Q: The target is Coenzyme Q-binding protein COQ10 START domain-containing protein, from bacteria.

Target sequence: MINSFQRQSFFRCISSRKIIKCSLEDLWLIISSKSNLELFHPFCKKNNAIIWNGNGSEDELEYLNGRKMKRKFVRWEEGIGYDLYINQLDKPRSFVSWRITKIKEGSQIKITVYPYLFNKKYKMLMFFPFYFFIYPLLKSYLNSVVNGLDYYLKTSHPVKKNQFGRHIWFS

Starting minibinder: MKSTPETKAMRKELKRLRREIIREAYRVLIEDISDEESDRSQALTIELAQQYAELKKELKEAEQ

Modelled complex:
């Protein structure tokens, strides 16, 4: 079922994938635990659950630079993934989808971000700025997150702040 | 490839434009701004990117 956010004709998204040599069950356990971003997200300063109860869960992510954003989970599929809004002061900023799948080499995580605030009258003209400036930054961000997840599942050690490099928007 | 005071100034301006583009995109995606301010920041992102592309072309020609 496509939720109402996805029905708003988002034209652009950014995804990152990572193959992680772990069971699907172990991967799900980590990403479905409260405060999980503190374990593997290299730009996370603090990750506090507000309500942690599957669909309808909410938490707060504080980035290293002090910026705080709320995650509002609107779809929760046990053992498969979840969908959420990233909000600041209750205004949607992005829709985010996390999916995990079993594969021959272990498990795969895919995180997809749909940036919310595109204006229809600018969508064609935004092509160049998005793909040349915005996409690489969001791609770099997502790559760091999935690399952190791989590191944590491989080593059981929390990811260090900025472990895969600083980020101009979140460090 | 020629490195001149003019091409060094162009490279400095390209870095400034890139930083401004990234800052305006941050406003749209992350900051708590009005829909009206978001529309203005999106338009400014587009305008700055056009200036960047034009200057990048000029720099390429100047370094040939």
């Amino acid at each position: 079922m496509i939720n109402s956010f996805q029905r708003q004709s988002f034209f652009r998204c950014i995804s990152s994938r990572k193959i992680i040599k772990c069971s699907l069950e172990d991967l799900w356990l980590i990403i479905s635990s409260k405060s999980n971003l503190e374990l593997f997200h290299p730009f996370c300063k603090k990750n506090n659950a507000i309500i942690w109860n599957g669909n309808g869960s909410e938490d707060e992510l504080e980035y290293l630079n002090g910026r705080k954003m709320k995650r509002k989970f609107v779809r929760w599929e046990e053992g498969i993934g979840y969908d959420l809004y990233i909000n600041q002061l209750d205004k949607p900023r992005s829709f985010v989808s996390w999916r995990i799948t079993k594969i021959k080499e272990g498990s795969q995580i895919k995180i997809t971000v749909y940036p919310y605030l595109f204006n229809k009258k600018y969508k064609m003209l935004m092509f160049f700025p998005f793909y040349f400036f915005i996409y690489p930054l969001l791609k770099s961000y997502l790559n760091s997150v999935v690399n952190g997840l791989d590191y944590y599942l491989k080593t059981s050690h929390p990811v260090k702040k900025n472990q895969f490099g600083r980020h101009i928007w979140f460090s | 490839m020629k490195s001149t005071p003019e091409t060094k100034a162009m490279r400095k301006e390209l870095k400034r434009l890139r930083r401004e583009i990234i800052r305006e995109a941050y406003r749209v995606l992350i900051e708590d701004i009005s829909d009206e301010e978001s529309d203005r920041s999106q338009a400014l992102t587009i305008e700055l990117a056009q200036q960047y592309a034009e200057l990048k072309k000029e720099l390429k020609e100047a370094e040939q």

A: Every structure and binding effect described here comes from computation, not experiment.

Q: Where does I21V/I22F/D39N/Q42Y stand against the starting design, our baseline, in predicted binding?

A: Far behind, with no reliable placement on the target. In the baseline's first helix, I21 touches target F133, and I22 meets target L137, I168 and W169. In the second, D39 forms a salt bridge with target K121, and Q42 lies against target Y122 and M126. Losing that charge or crowding those surfaces could be responsible.

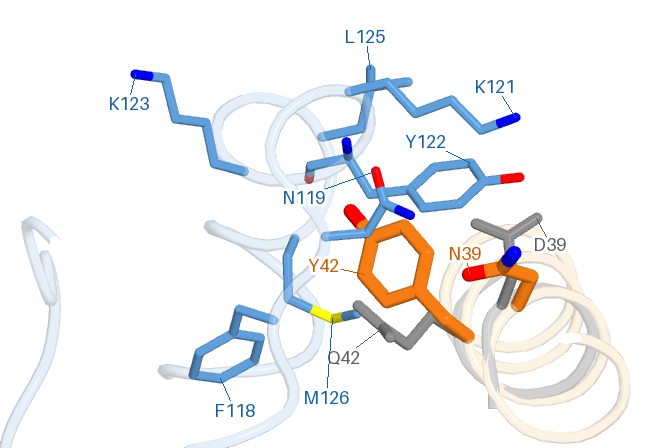
Q42Y and D39N overlaid on the baseline pose near target K121, Y122 and M126, with old side chains gray, new ones orange and target residues blue. Only one of the repeated predictions is pictured each time, with dashes for its possible hydrogen bonds; the text counts only contacts that most of the models share.

Q: True or false: R18Q/A25V/A43E/Y52E changes predicted binding very little.

A: False; it deteriorates sharply. Q18 and V25 keep their predecessors' partners, and E43 adds a hydrogen bond to target Y122. But E52, in the second helix, nearly loses target F133, which tyrosine covered. A carboxylate probably suits that oily ring poorly.

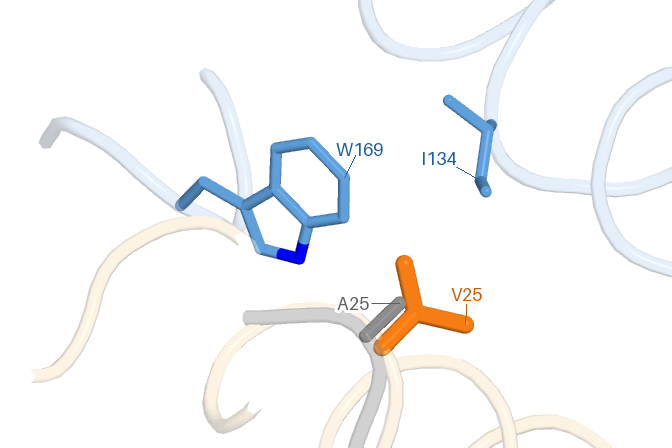
A25V beside target I134 and W169.

Q: Would the binder be expected to bind better or worse after A25P/A49S?

A: Much worse. P25 adds target L117 and F118 to alanine's partners, I134 and W169, while S49 stays against target F128 and P129. Proline may distort the first helix, since binder I22 loses its packing with target W169.

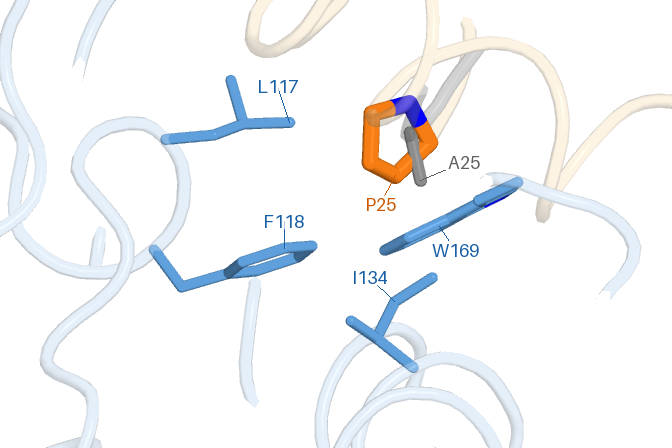
A25P among target L117, F118, I134 and W169.

Q: Where do the predictions place Y26Q/E31K/D39N/Q42S?

A: Behind the baseline. Q26 still touches target W169, but K31 brings the binder's loop a positive charge near target R67. N39 gives up the salt bridge to target K121, and the short S42 loses target Y122. Repulsion and thinner packing are both plausible costs.

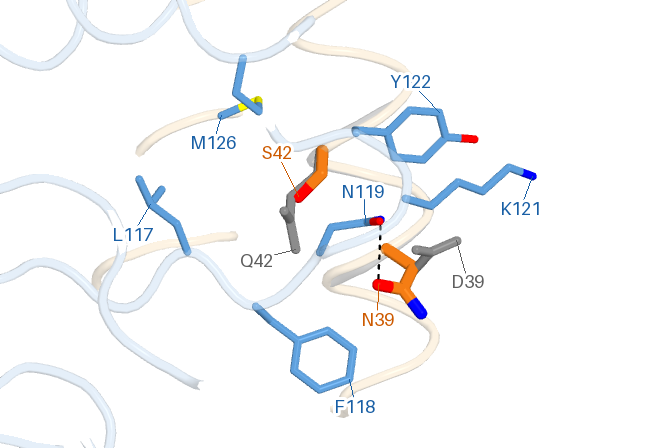
D39N and Q42S near target N119, K121, Y122 and M126.

Q: True or false: modelled binding hardly moves with L29F/I33M.

A: False; it falls steeply. M33 keeps the loop's backbone hydrogen bond to target K91. F29, late in the first helix, reaches target L117, M126, F130 and I134 but leaves W169. The larger ring may fit poorly despite touching more residues.

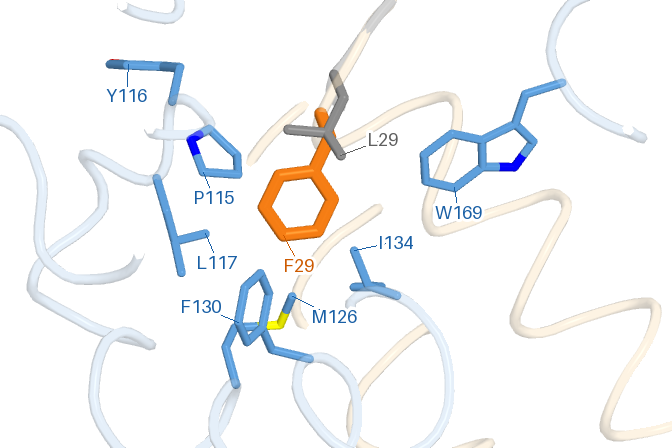
L29F among target P115, L117, F130, I134 and W169.

Q: Is predicted binding better or worse with I21W/Y26R?

A: Far worse, and no dependable complex emerges. Tryptophan may be too bulky where I21 met target F133. Arginine replaces a ring resting on target W169 and could repel nearby target R67.

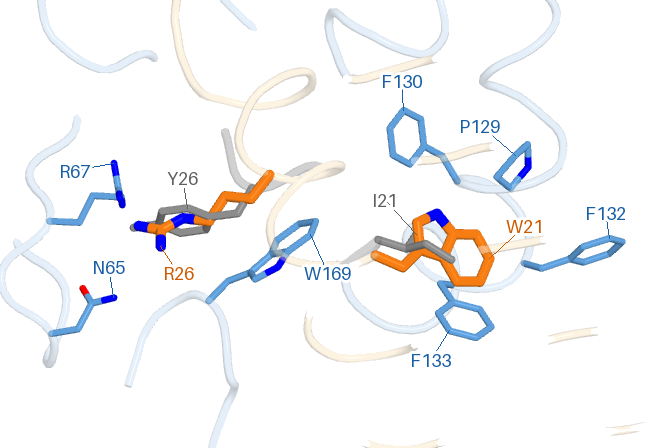
Y26R and I21W near target R67, F133 and W169.

Q: How does I22Q/I30D/E31W/I46Y compare in computed binding?

A: It trails badly. Q22 hydrogen-bonds to the backbone of target F133 but stops packing against I168 and W169. D30 pairs with target R67 while abandoning M69 and F170, and W31 loses a backbone hydrogen bond to target R93. Y46 retains target L125 but not Y122 or M126. The new polar bonds apparently cannot repay the lost hydrophobic contact.

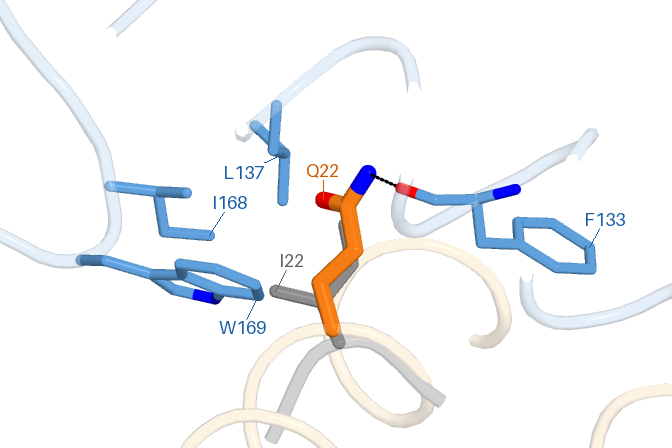
I22Q beside target F133, L137, I168 and W169.

Q: True or false: A43L/T45I leaves predicted binding much the same.

A: False; it improves, and this variant becomes the baseline. In the second helix, L43 offers target Y122 more nonpolar surface than alanine did, and I45 adds target M126 to threonine's contact with P129. Better burial of this greasy patch likely outweighs binder D39 losing target Y122, though neither mutation is tested alone.

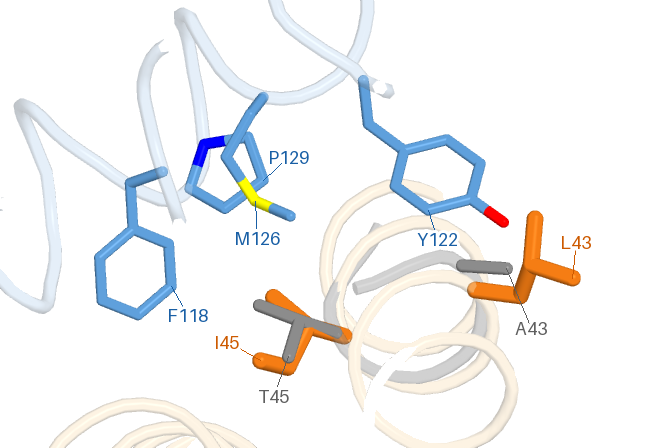
T45I and A43L against target Y122, M126 and P129.

Q: Should I22F/Y52L bind better or worse than this new baseline?

A: Much worse, by prediction. F22 gains target F133 and keeps its backbone hydrogen bond to W169, but no longer nestles against that tryptophan. L52 still touches target F133, without an aromatic ring. Shape may matter here, since both replacements are hydrophobic.

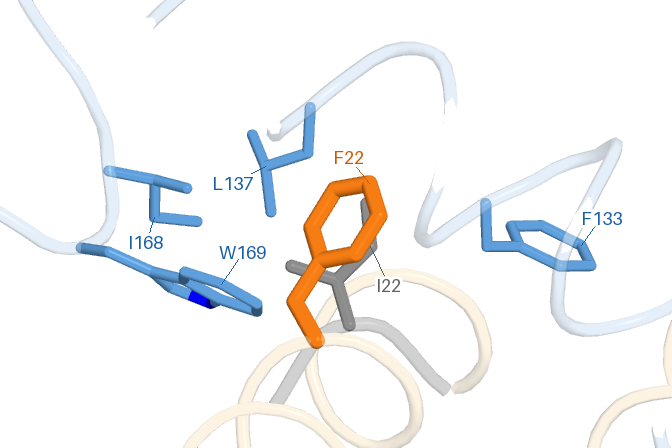
I22F near target F133, L137, I168 and W169.

Q: Where does L29K/L43Y/I45S/I46L fall in predicted binding?

A: Far below the baseline, with no trustworthy pose. Lysine puts a charge where L29 sat among target F118, L138 and W169, a likely penalty. The other mutations rework the second helix's contact with target Y122, M126 and P129, so the cause remains uncertain.

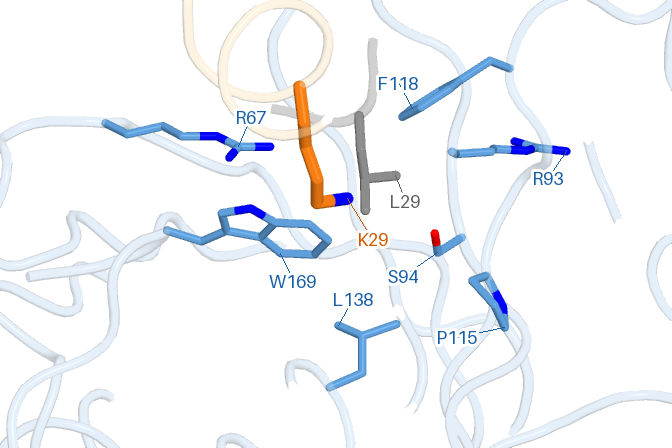
L29K near target F118, L138 and W169.

Q: True or false: Y26E/S38N makes little difference to modelled binding.

A: True, so the baseline stays. E26 trades tyrosine's hydrogen bond to target N65 for a salt bridge with R67 and still touches W169, perhaps an even exchange. Binder position 38, in the second helix, makes no lasting contact either way.

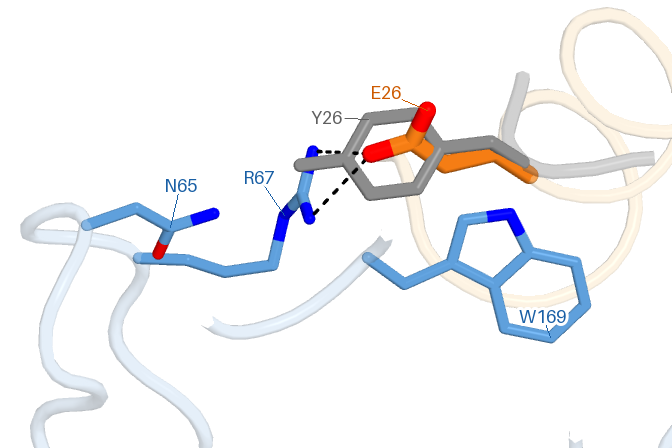
Y26E beside target N65, R67 and W169.

Q: Does Y26H/L29F/E31K/A53M make for better or worse expected binding?

A: Far worse. H26 loses the hydrogen bond to target N65, F29 loses target F118, and both F29 and K31 give up backbone hydrogen bonds to target R93. M53 touches target F128, as alanine did. The end of the first helix and the loop seem less well anchored.

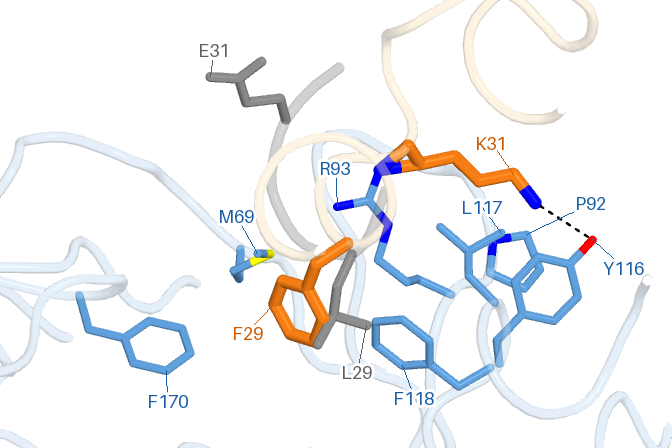
L29F and E31K near target R93, L117 and F118.

Q: Where does L29F/E31W/D39L/Q42Y rank in predicted binding?

A: Far behind. L39 and Y42 spread over target F118 and Y122, but the salt bridge to target K121 disappears. F29 shifts from target W169 toward P115 and I134, and W31 leans on target R67 instead of bonding to R93. Added bulk may displace the original fit.

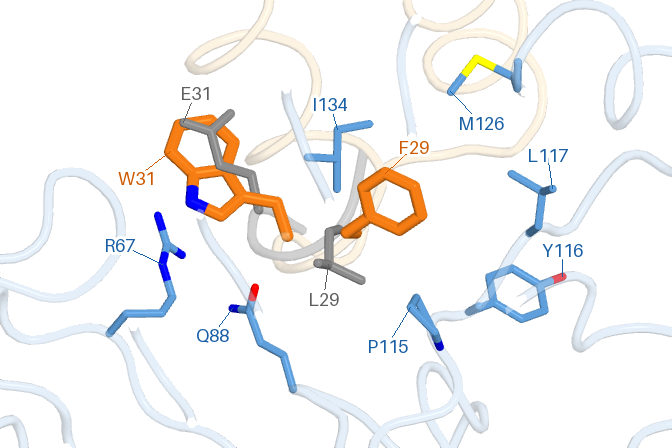
L29F and E31W near target R67, P115 and I134.

Q: True or false: A25I/Y26K/I30M/I45V has little effect on computed binding.

A: False; it drops a long way. I25 and V45 keep the same partners, M30 gains target W169, and K26 loses target N65. Binder I22 also loses its backbone hydrogen bond to target W169, suggesting that a larger residue 25 pushes the helix away. Lysine near target R67 may contribute.

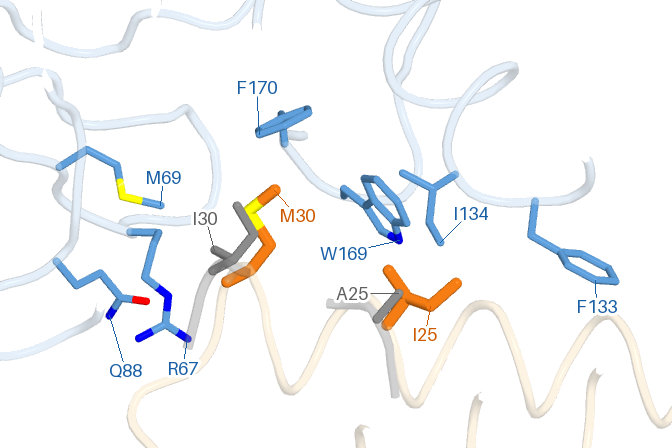
I30M and A25I near target R67, I134, W169 and F170.

Q: Would predicted binding be better or worse after Y26E/I30L/D32N/Y52W?

A: Better, and all four mutations carry forward. E26 pairs with target R67, and L30 adds W169 to isoleucine's contacts with target R67 and F170. N32 exchanges contact with target L89 for hydrogen bonds to Q88, through the backbone, and K91. W52 spans target F128 and F133, where tyrosine reached only F133. Since Y26E/S38N was neutral, the gain probably needs some of the other three.

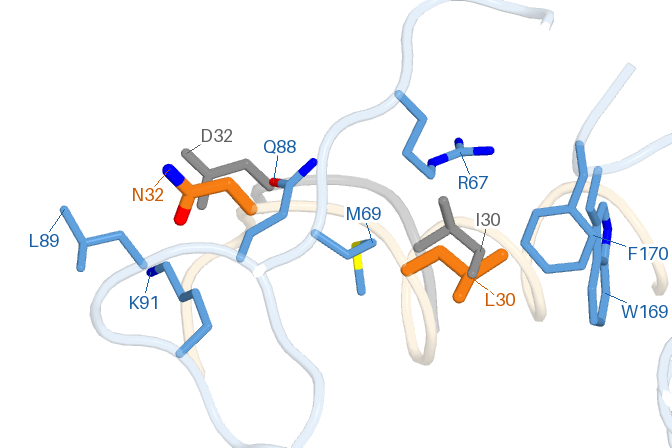
I30L and D32N near target R67, Q88, K91, W169 and F170.

Q: Where does I33K/S38E/I45K/A49L stand against that baseline?

A: Far behind in the predictions, without a convincing pose. Binder I33 and S38 only grazed the target. K45, however, brings charge to target M126 and P129, and L49 may crowd target F128 and P129, where alanine fitted.

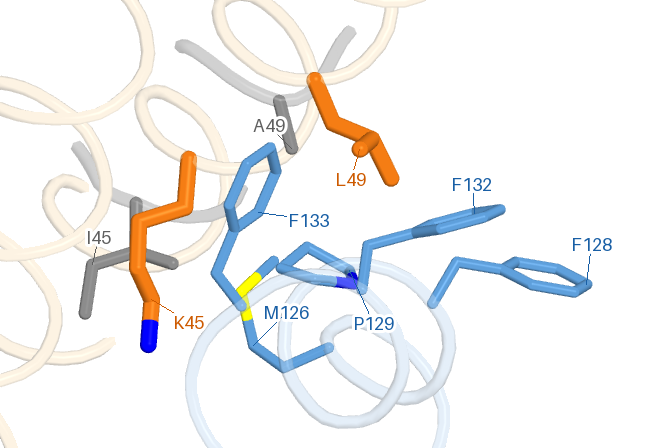
A49L and I45K near target M126, F128 and P129.

Q: Which design comes out best overall?

A: The one carrying Y26E/I30L/D32N/A43L/T45I/Y52W. It has a confidently modelled interface and is predicted to bind better than the start.

Final sequence: MKSTPETKAMRKELKRLRREIIREAERVLLENISDEESDRSQLLIIELAQQWAELKKELKEAEQ

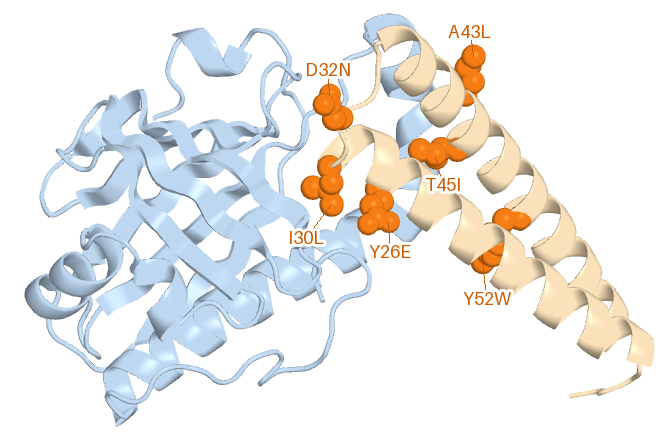
The final complex, with the target pale blue, the binder pale orange and side chains differing from the start as orange spheres.

Q: What does this target want from a binder?

A: The predictions favor closely fitting hydrophobic side chains on both helices, although grouped mutations make individual preferences tentative. On the first, I21 meets target F133, while I22, a small A25, L29 and L30 surround target W169. On the second, L43, I45 and I46 cover target Y122, L125, M126 and P129, A49 stays small, and a large aromatic at 52 reaches target F128 and F133.

Polar groups suit the edges: E31 near target R67, glutamate or tyrosine at 26, N32 by target Q88 and K91, and D39 by target N119. The predictions argue against positive charge near target R67, charge on the hydrophobic patches, proline within the first helix, and extra bulk at binder positions 21, 22, 25, 29 and 49.